# Fitting a minibinder to a NarL/FixJ response regulator

The site on this target, a NarL/FixJ-family DNA-binding response regulator from Propionibacteriaceae, posed a mixed chemical problem. It offered nonpolar patches, an exposed β-strand and several arginines, so a binder had to cover greasy surface without leaving charges or backbone groups stranded. All structures and outcomes here came from computation, not experiment.

Target sequence: MIRVGICDDDPLVRELLSETLAGEDLDVVARCGSGEEAVAADAEVDVWLVDLRMPGLDGRETARALRERRPEAKVILLTAFGDDRLSESLDSGASAYLNKDATPEQLRHVIRSVMDGFTVVAPGILQRSARPVIDPSDFHGMAMDDVDERIVDLLCAGRSYEEIAADVEMSVSGTKKRAARIMTALGVASRAQLVAKLYGLRA

Starting minibinder: MSLDEVIEKVLDVLKSFTSYDVEVSYSDGDDGDVWTSDNFKIIAFDDDEYDEYFFIVDFKDGSIFRFNYDYFSDEE

The two are predicted to dock like this:
Amino acid sequence: MIRVGICDDDPLVRELLSETLAGEDLDVVARCGSGEEAVAADAEVDVWLVDLRMPGLDGRETARALRERRPEAKVILLTAFGDDRLSESLDSGASAYLNKDATPEQLRHVIRSVMDGFTVVAPGILQRSARPVIDPSDFHGMAMDDVDERIVDLLCAGRSYEEIAADVEMSVSGTKKRAARIMTALGVASRAQLVAKLYGLRA
Amino acid sequence: MSLDEVIEKVLDVLKSFTSYDVEVSYSDGDDGDVWTSDNFKIIAFDDDEYDEYFFIVDFKDGSIFRFNYDYFSDEE
């Protein structure tokens, strides 16, 4: 039985989430209208569902406060569809980030995943185009050209070096050498570190 | 949990986010571990520095799922 807390300043959202999650292996044990109320709650909560935007203590601040005071509890941040600022809150220490319009089944699967030790960023939070983090101005001292940017995009999309080489019309060997130069310039030692840096999972 | 078990849990989550079949074909190479389906792929990156797998699920419609899983929480 997973004990769920709900923190959202909209009473209709709290009621909907409570009805949505009631039953199966989930038990809604706390319903809070503010971040302050959630942080102060006495109920034993395994996972909090916290609205990103609230008056007073917002969802990021609430997530941090919950982790400080209740480090065993997990936090899932919820946002309205189309709120692009959620990507800016990925360093809040929350275990998951997803849209409020998630279906009951989606919410349950994410909750179970978080309880299994995953950190999850669900669809609709980030798009491929959100990778403007590789904006040429961010690489000002690195002399990145259009080919270099394409190689980075395709590496982050999980393409093989054979696929990338074909796309940029280079040899596989030449493509690997360019990728290695880019990684060295960014101070990363692996493709995994490159992807994590550019997607903002770690600074 | 093994990589195979981790991927099964990732697929279980994906089932709730798409109506598409989530059966995948696995490949291993210089680019890492990849599981491919008609409408998405999962790319696993083994990050030895943090003892975790980092996953990108890249859907054809441009949406992205990200997962992290710490696979050596009990080891030094």

The binder's helix lay near target His109 and Phe118, its fifth strand paired with target Thr119 and Val121, and its sheet covered target Ala192, Val195 and Ala196. Below, residues numbered up to 76 belong to the binder and higher numbers to the target. Each trial was compared with the parent sequence, the best design up to that point.

## The helix, sheet and connecting loops

Trial 1, D12F/D30N, left the ranking about the same and was not kept. Phe12 lay against target His109, which Asp12 had only grazed, while Asn30 gave up a marginal contact with Lys176. Covering more of the histidine brought no net gain in this pairing.

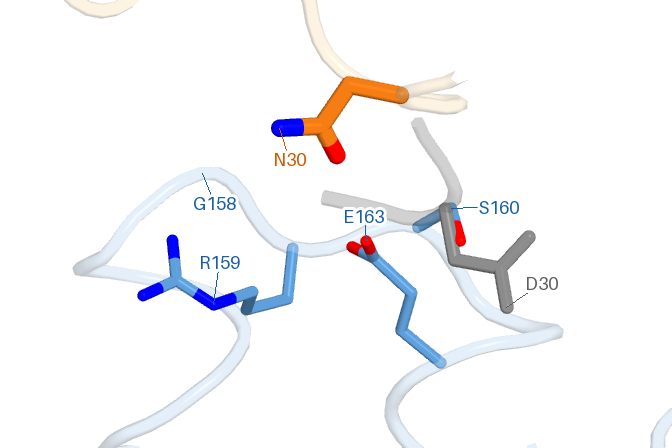
D30N near target Gly158, Arg159, Ser160 and Glu163, with the old binder overlaid on the new pose, the old side chain gray, the new one orange and target residues blue. Here and below, any dashes link polar atoms that lie close in one sampled model; the text counts only contacts that most of the models share.

In trial 2, F17Y/F54D gave a poorer predicted binder that the model could not place reliably. Phe17 had nestled among target Gln106, Val110, Ala122 and Pro123, and Phe54 had covered Ala196. Both mutations brought polar groups to largely nonpolar surfaces, so either could have been costly.

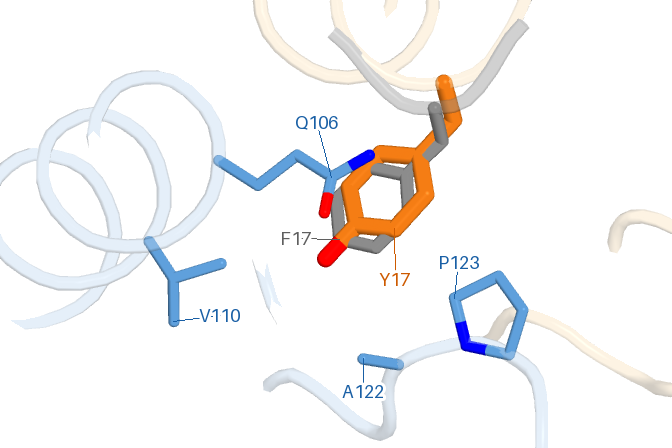
F17Y with target Gln106, Val110, Ala122 and Pro123.

Trial 3, I43L/D58K/F59M, made no appreciable difference, and the parent sequence stayed. Leu43 reached target Ala157 as well as Gly158. Lys58 lost the salt bridge from Asp58 to Arg128, and Met59 lost a backbone hydrogen bond to the same arginine. Either those links mattered little or the leucine offset their loss.

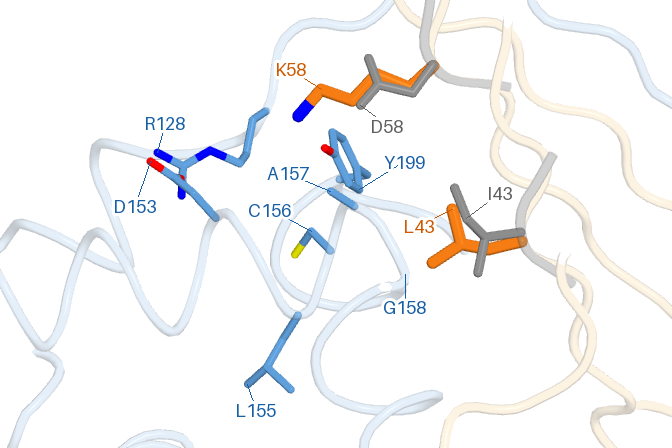
I43L and D58K near target Arg128, Ala157, Gly158 and Tyr199.

The calculation disfavored D31Q/V34N/G62M in trial 4 and left its binding geometry uncertain. Glutamine could not replace the salt bridge between Asp31 and target Arg191. Val34 had made no lasting target contact and Gly62 only brushed Gln127 and Arg128, so effects on the binder's own fold were also possible.

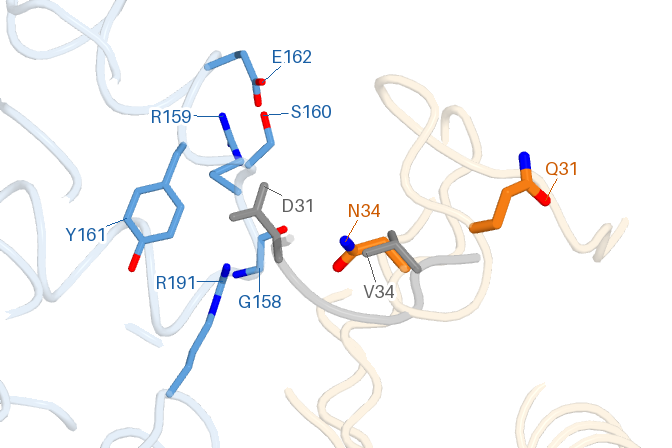
D31Q and V34N overlaid on the earlier pose, near target Ser160, Tyr161 and Arg191.

With D46S/Y50E/E52D, trial 5 ranked worse and yielded no dependable structure of the complex. Tyr50 had leaned on target Arg202, Glu52 had formed a salt bridge with it, and Asp46 had no regular target partner. Acids at 50 and 52 should have suited an arginine, so the contacts left this result unexplained.

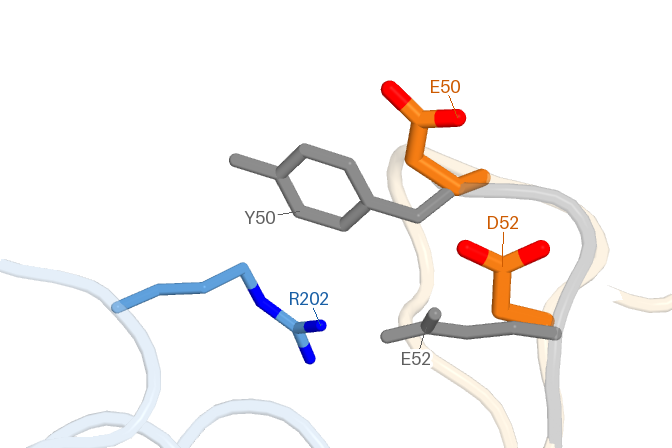
Y50E and E52D overlaid on the earlier pose, beside target Arg202.

## The pairing strand and the neighboring helix

Trial 6 introduced Y50E/R66I/N68I, and the modelled interaction got stronger. Glu50 formed a salt bridge with target Arg202, and binder Lys41 gained one with Glu163. Ile66 kept contact with Val121 and Leu201 but gave up the arginine's links to Leu126 and Tyr199. Both isoleucines preserved the backbone pairing with Val121 and Thr119. β-branched side chains suit strands and may have steadied this one, though no mutation was isolated. The variant became the parent sequence.

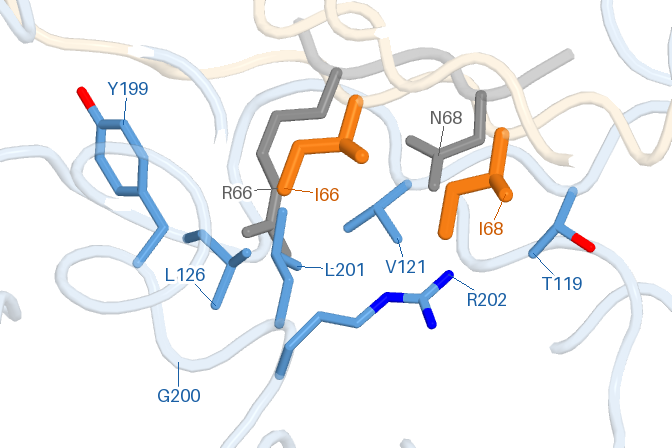
R66I and N68I with target Thr119, Val121, Tyr199 and Leu201.

F17L/D31M/Y69E, in trial 7, was far less likely to bind, by the model, which found no convincing arrangement. Phe17 had filled its pocket, here including target Leu98, and Tyr69 had rested on Gly117 and Phe118. Asp31 had only skimmed Tyr161 and Arg191. Losing two aromatic rings from the interface was a plausible cause.

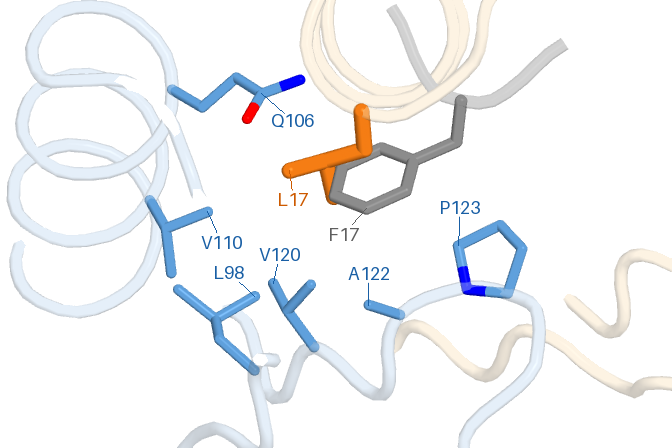
F17L among target Leu98, Gln106, Val110, Ala122 and Pro123.

Trial 8, F65R/I66V, also ranked far worse, with no trustworthy placement. Phe65 had covered target Val120 through Pro123, a nonpolar stretch offering little to compensate a buried arginine. Valine shortened the side chain touching Val121 and Leu201. The added charge seemed the likelier problem, but the two effects were not separated.

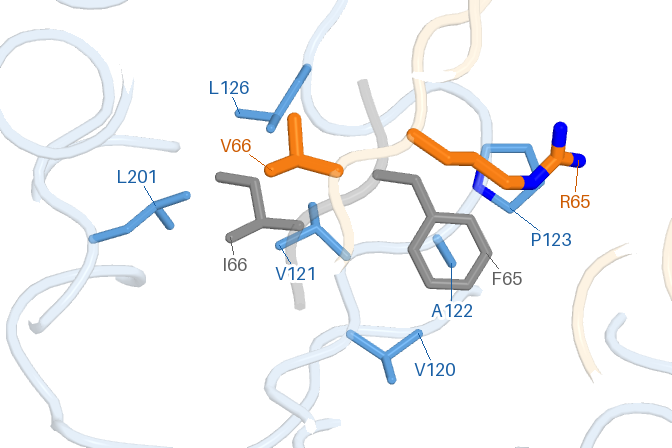
F65R and I66V near target Val120, Val121, Pro123 and Leu201.

For F17T/Y69I in trial 9, the modelled interaction got much weaker and its geometry was unresolved. The rings facing target Val110 and Phe118 were again removed, this time with Asp31 intact. That strengthened the inference that at least one ring mattered, without showing which.

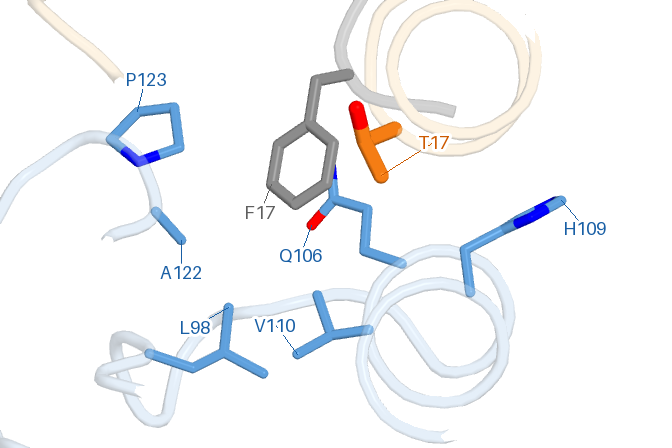
F17T overlaid on the earlier pose, near target Leu98, Gln106, Val110 and Pro123.

## The target loop around Gly158

Trial 10, G32V/I43L, produced a better predicted binder and was carried forward. Val32 met target Gly158 and Arg191 where glycine had made no sustained contact, and Leu43 again extended to Ala157. Binder Asp30 traded its Lys176 salt bridge for contact with Ser160 and a hydrogen bond to the Tyr161 backbone, while the Lys41 bridge disappeared. Because a glycine leaves its backbone exposed, closer coverage of target Gly158 may have helped.

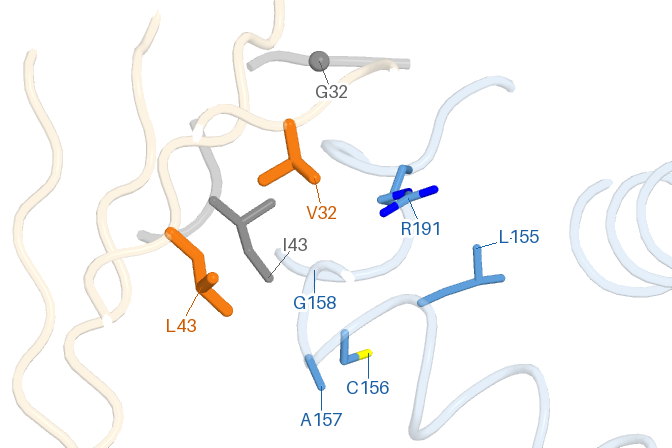
G32V and I43L with target Ala157, Gly158 and Arg191.

In trial 11, L43N/D47L ranked worse. Asn43 scarcely reached target Ala157 and Gly158, which leucine had covered. Leu47 shifted from Ala192 to Ser190 and Arg191 and could not maintain the aspartate's salt bridge with Arg202. Binder Phe45 also slipped off Ala192. Swapping polar and nonpolar character apparently mismatched one or both positions.

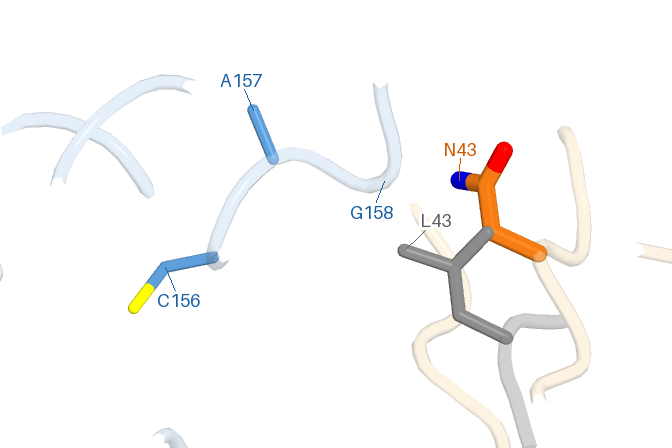
L43N beside target Cys156, Ala157 and Gly158.

The calculation favored D12E/G29N in trial 12, making it the parent sequence. Gly29 had merely skirted the target loop, whereas Asn29 hydrogen-bonded to the Gly158 backbone and touched Ser160. An amide is well suited to satisfying exposed backbone groups. Glu12 remained as peripheral to His109 as Asp12 had been, so the contacts pointed to Asn29, although glutamate might also have stabilized the helix.

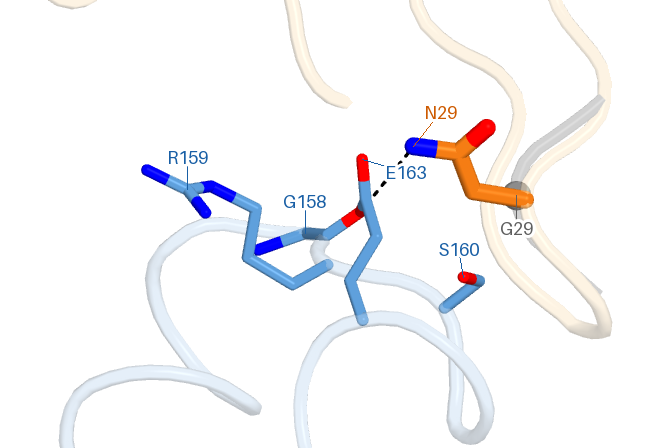
G29N near target Gly158, Arg159, Ser160 and Glu163.

## The sheet and its flanking contacts

S16A/E52D/F54I, in trial 13, was more likely to bind, by the model, and was adopted. Ala16 retained the serine's contacts with target Glu105, Gln106 and His109, including a backbone hydrogen bond that needed no hydroxyl. Asp52 kept the Arg202 salt bridge. Ile54 held Ala196 and Leu201 but left Ala192, which binder Asp47 now touched. So little changed that the contacts did not explain the gain; alanine's preference for helices and isoleucine's for strands may have contributed.

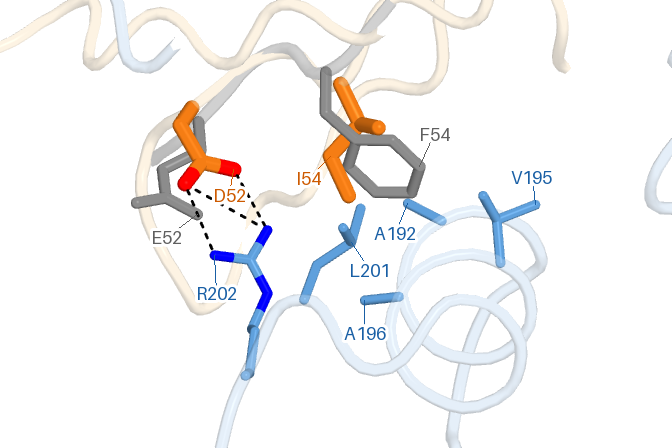
F54I and E52D with target Ala192, Ala196, Leu201 and Arg202.

The modelled interaction got weaker with E50D/I54T/I66G in trial 14. Asp50 formed a salt bridge with target Arg202, which Glu50 had only been touching in this parent sequence. However, Thr54 lost Leu201, and Gly66 kept its backbone pairing but shed the side-chain contacts with Val121, Tyr199 and Leu201. The lost nonpolar coverage probably outweighed the ion pair.

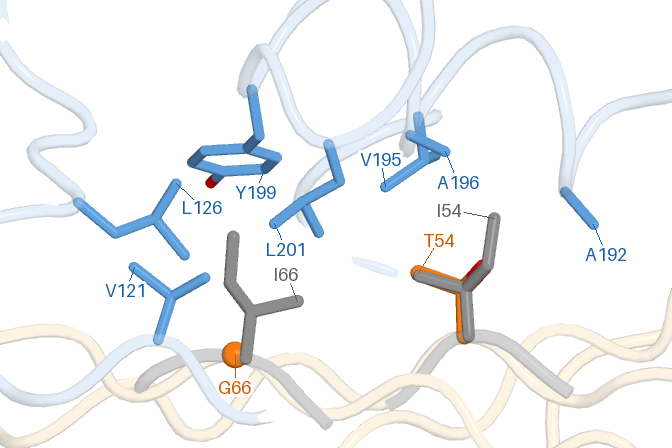
I54T and I66G near target Val121, Ala196, Tyr199 and Leu201.

Trial 15, L43D/G62N, was a poorer predicted binder. Asp43 lost target Gly158 and hardly met Ala157, and binder Asn29 lost its hydrogen bond. Asn62 preserved the glycine's backbone bond to Arg128. The result echoed the earlier asparagine at 43, suggesting a need for nonpolar bulk there, though both replacements of Gly62 had also come with worse rankings.

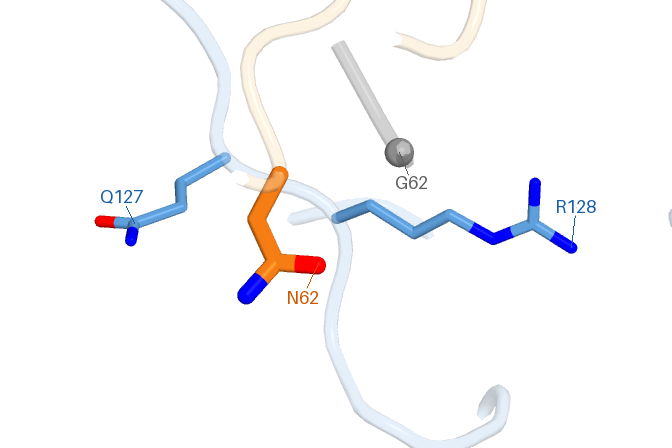
G62N beside target Gln127 and Arg128.

In trial 16, V32W/F45D was strongly disfavored by the calculation. Trp32 kept the valine's contacts and added a hydrogen bond to the backbone of target Arg159, while binder Asp31 took over the loop contacts of Asp30. Asp45 gained a salt bridge with Arg191 but abandoned Ala192 and Val195, which Phe45 had covered. Uncovering that patch was the likelier cost, although the bulky tryptophan could have contributed.

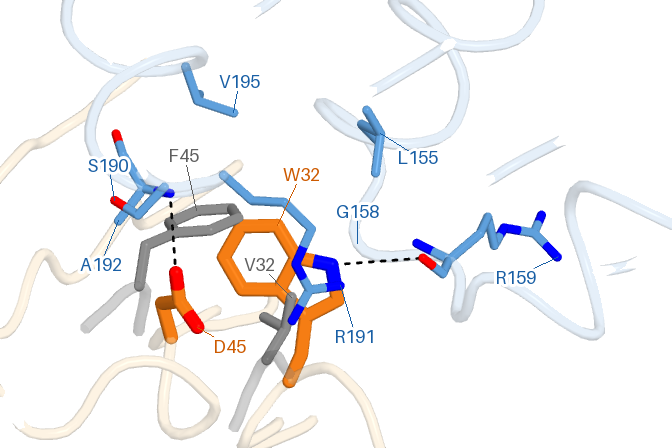
V32W and F45D with target Gly158, Arg159, Arg191, Ala192 and Val195.

## Along the fourth and fifth strands

D58R/S63E ranked about level with the parent sequence in trial 17 and was not retained. Arg58 rested against target Ala157 instead of pairing with Arg128, and the backbone bonds from binder Phe59 and Gly62 to Arg128 vanished. Position 63 stayed marginal, and binder Glu49 gained a hydrogen bond to Gln193. As with lysine at 58, the Arg128 salt bridge appeared dispensable.

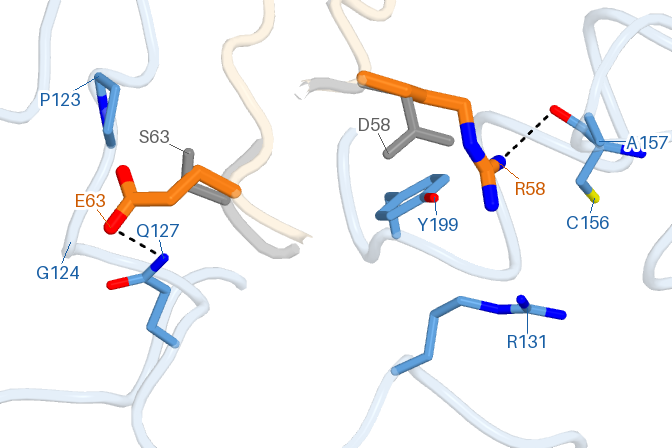
D58R and S63E near target Pro123, Gly124, Ala157 and Tyr199.

Trial 18, E49Q/F65Y/F67L, was less likely to bind, by the model. Gln49 hydrogen-bonded to target Gln193, which Glu49 had only grazed, and Tyr65 kept the phenylalanine's contacts. Leu67 still touched Phe118 but no longer reached Val120, and binder Met1 came away from Phe118. Thinner nonpolar coverage, or a poorly accommodated tyrosine hydroxyl, could have explained the decline.

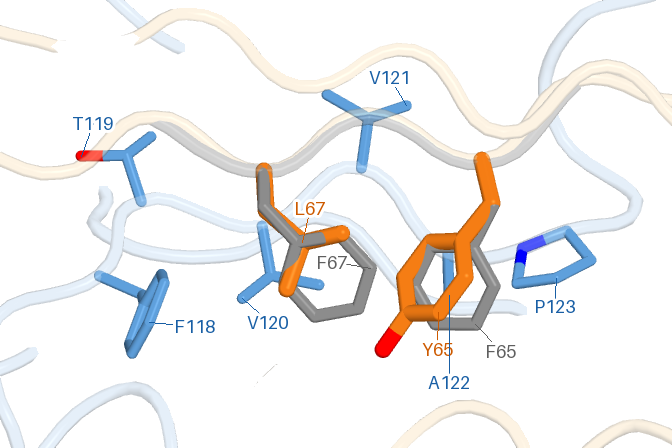
F65Y and F67L along target Phe118, Val120, Val121 and Pro123.

## What the site asked of a binder

The best design came from trial 13 and carried D12E/S16A/G29N/G32V/I43L/Y50E/E52D/F54I/R66I/N68I. It was a far better predicted binder than the start, with a confidently modelled interface.

Final sequence: MSLDEVIEKVLEVLKAFTSYDVEVSYSDNDDVDVWTSDNFKILAFDDDEEDDYIFIVDFKDGSIFIFIYDYFSDEE

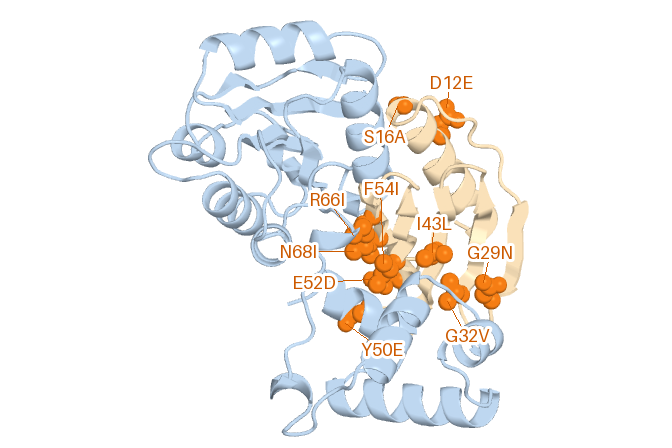
The final complex, with the target pale blue, the binder pale orange and side chains that differ from the start shown as orange spheres.

The predictions favored backbone pairing from binder positions 66 and 68 to target Val121 and Thr119, surrounded by nonpolar side chains. Binder Phe17, Phe65, Phe67 and Tyr69 covered the surface around target Val110 and Gly117 through Pro123. Phe45 covered Ala192 and Val195, while isoleucines at 54, 66 and 68 gathered around Leu201. Because mutations always came in groups, each individual preference remained an inference.

At the target's Gly158 loop, the favored combination was valine at 32, leucine at 43 and asparagine at 29 to meet the backbone. Acids at 47, 50 and 52 suited Arg202, whereas the charge at 58 seemed to matter little.

The predictions argued against replacing the aromatic rings at 17, 45, 65, 67 and 69, putting polar residues at 43 or 54, or stripping the side chain from 66. Variants that gained a salt bridge or hydrogen bond while giving up nonpolar coverage repeatedly ranked worse.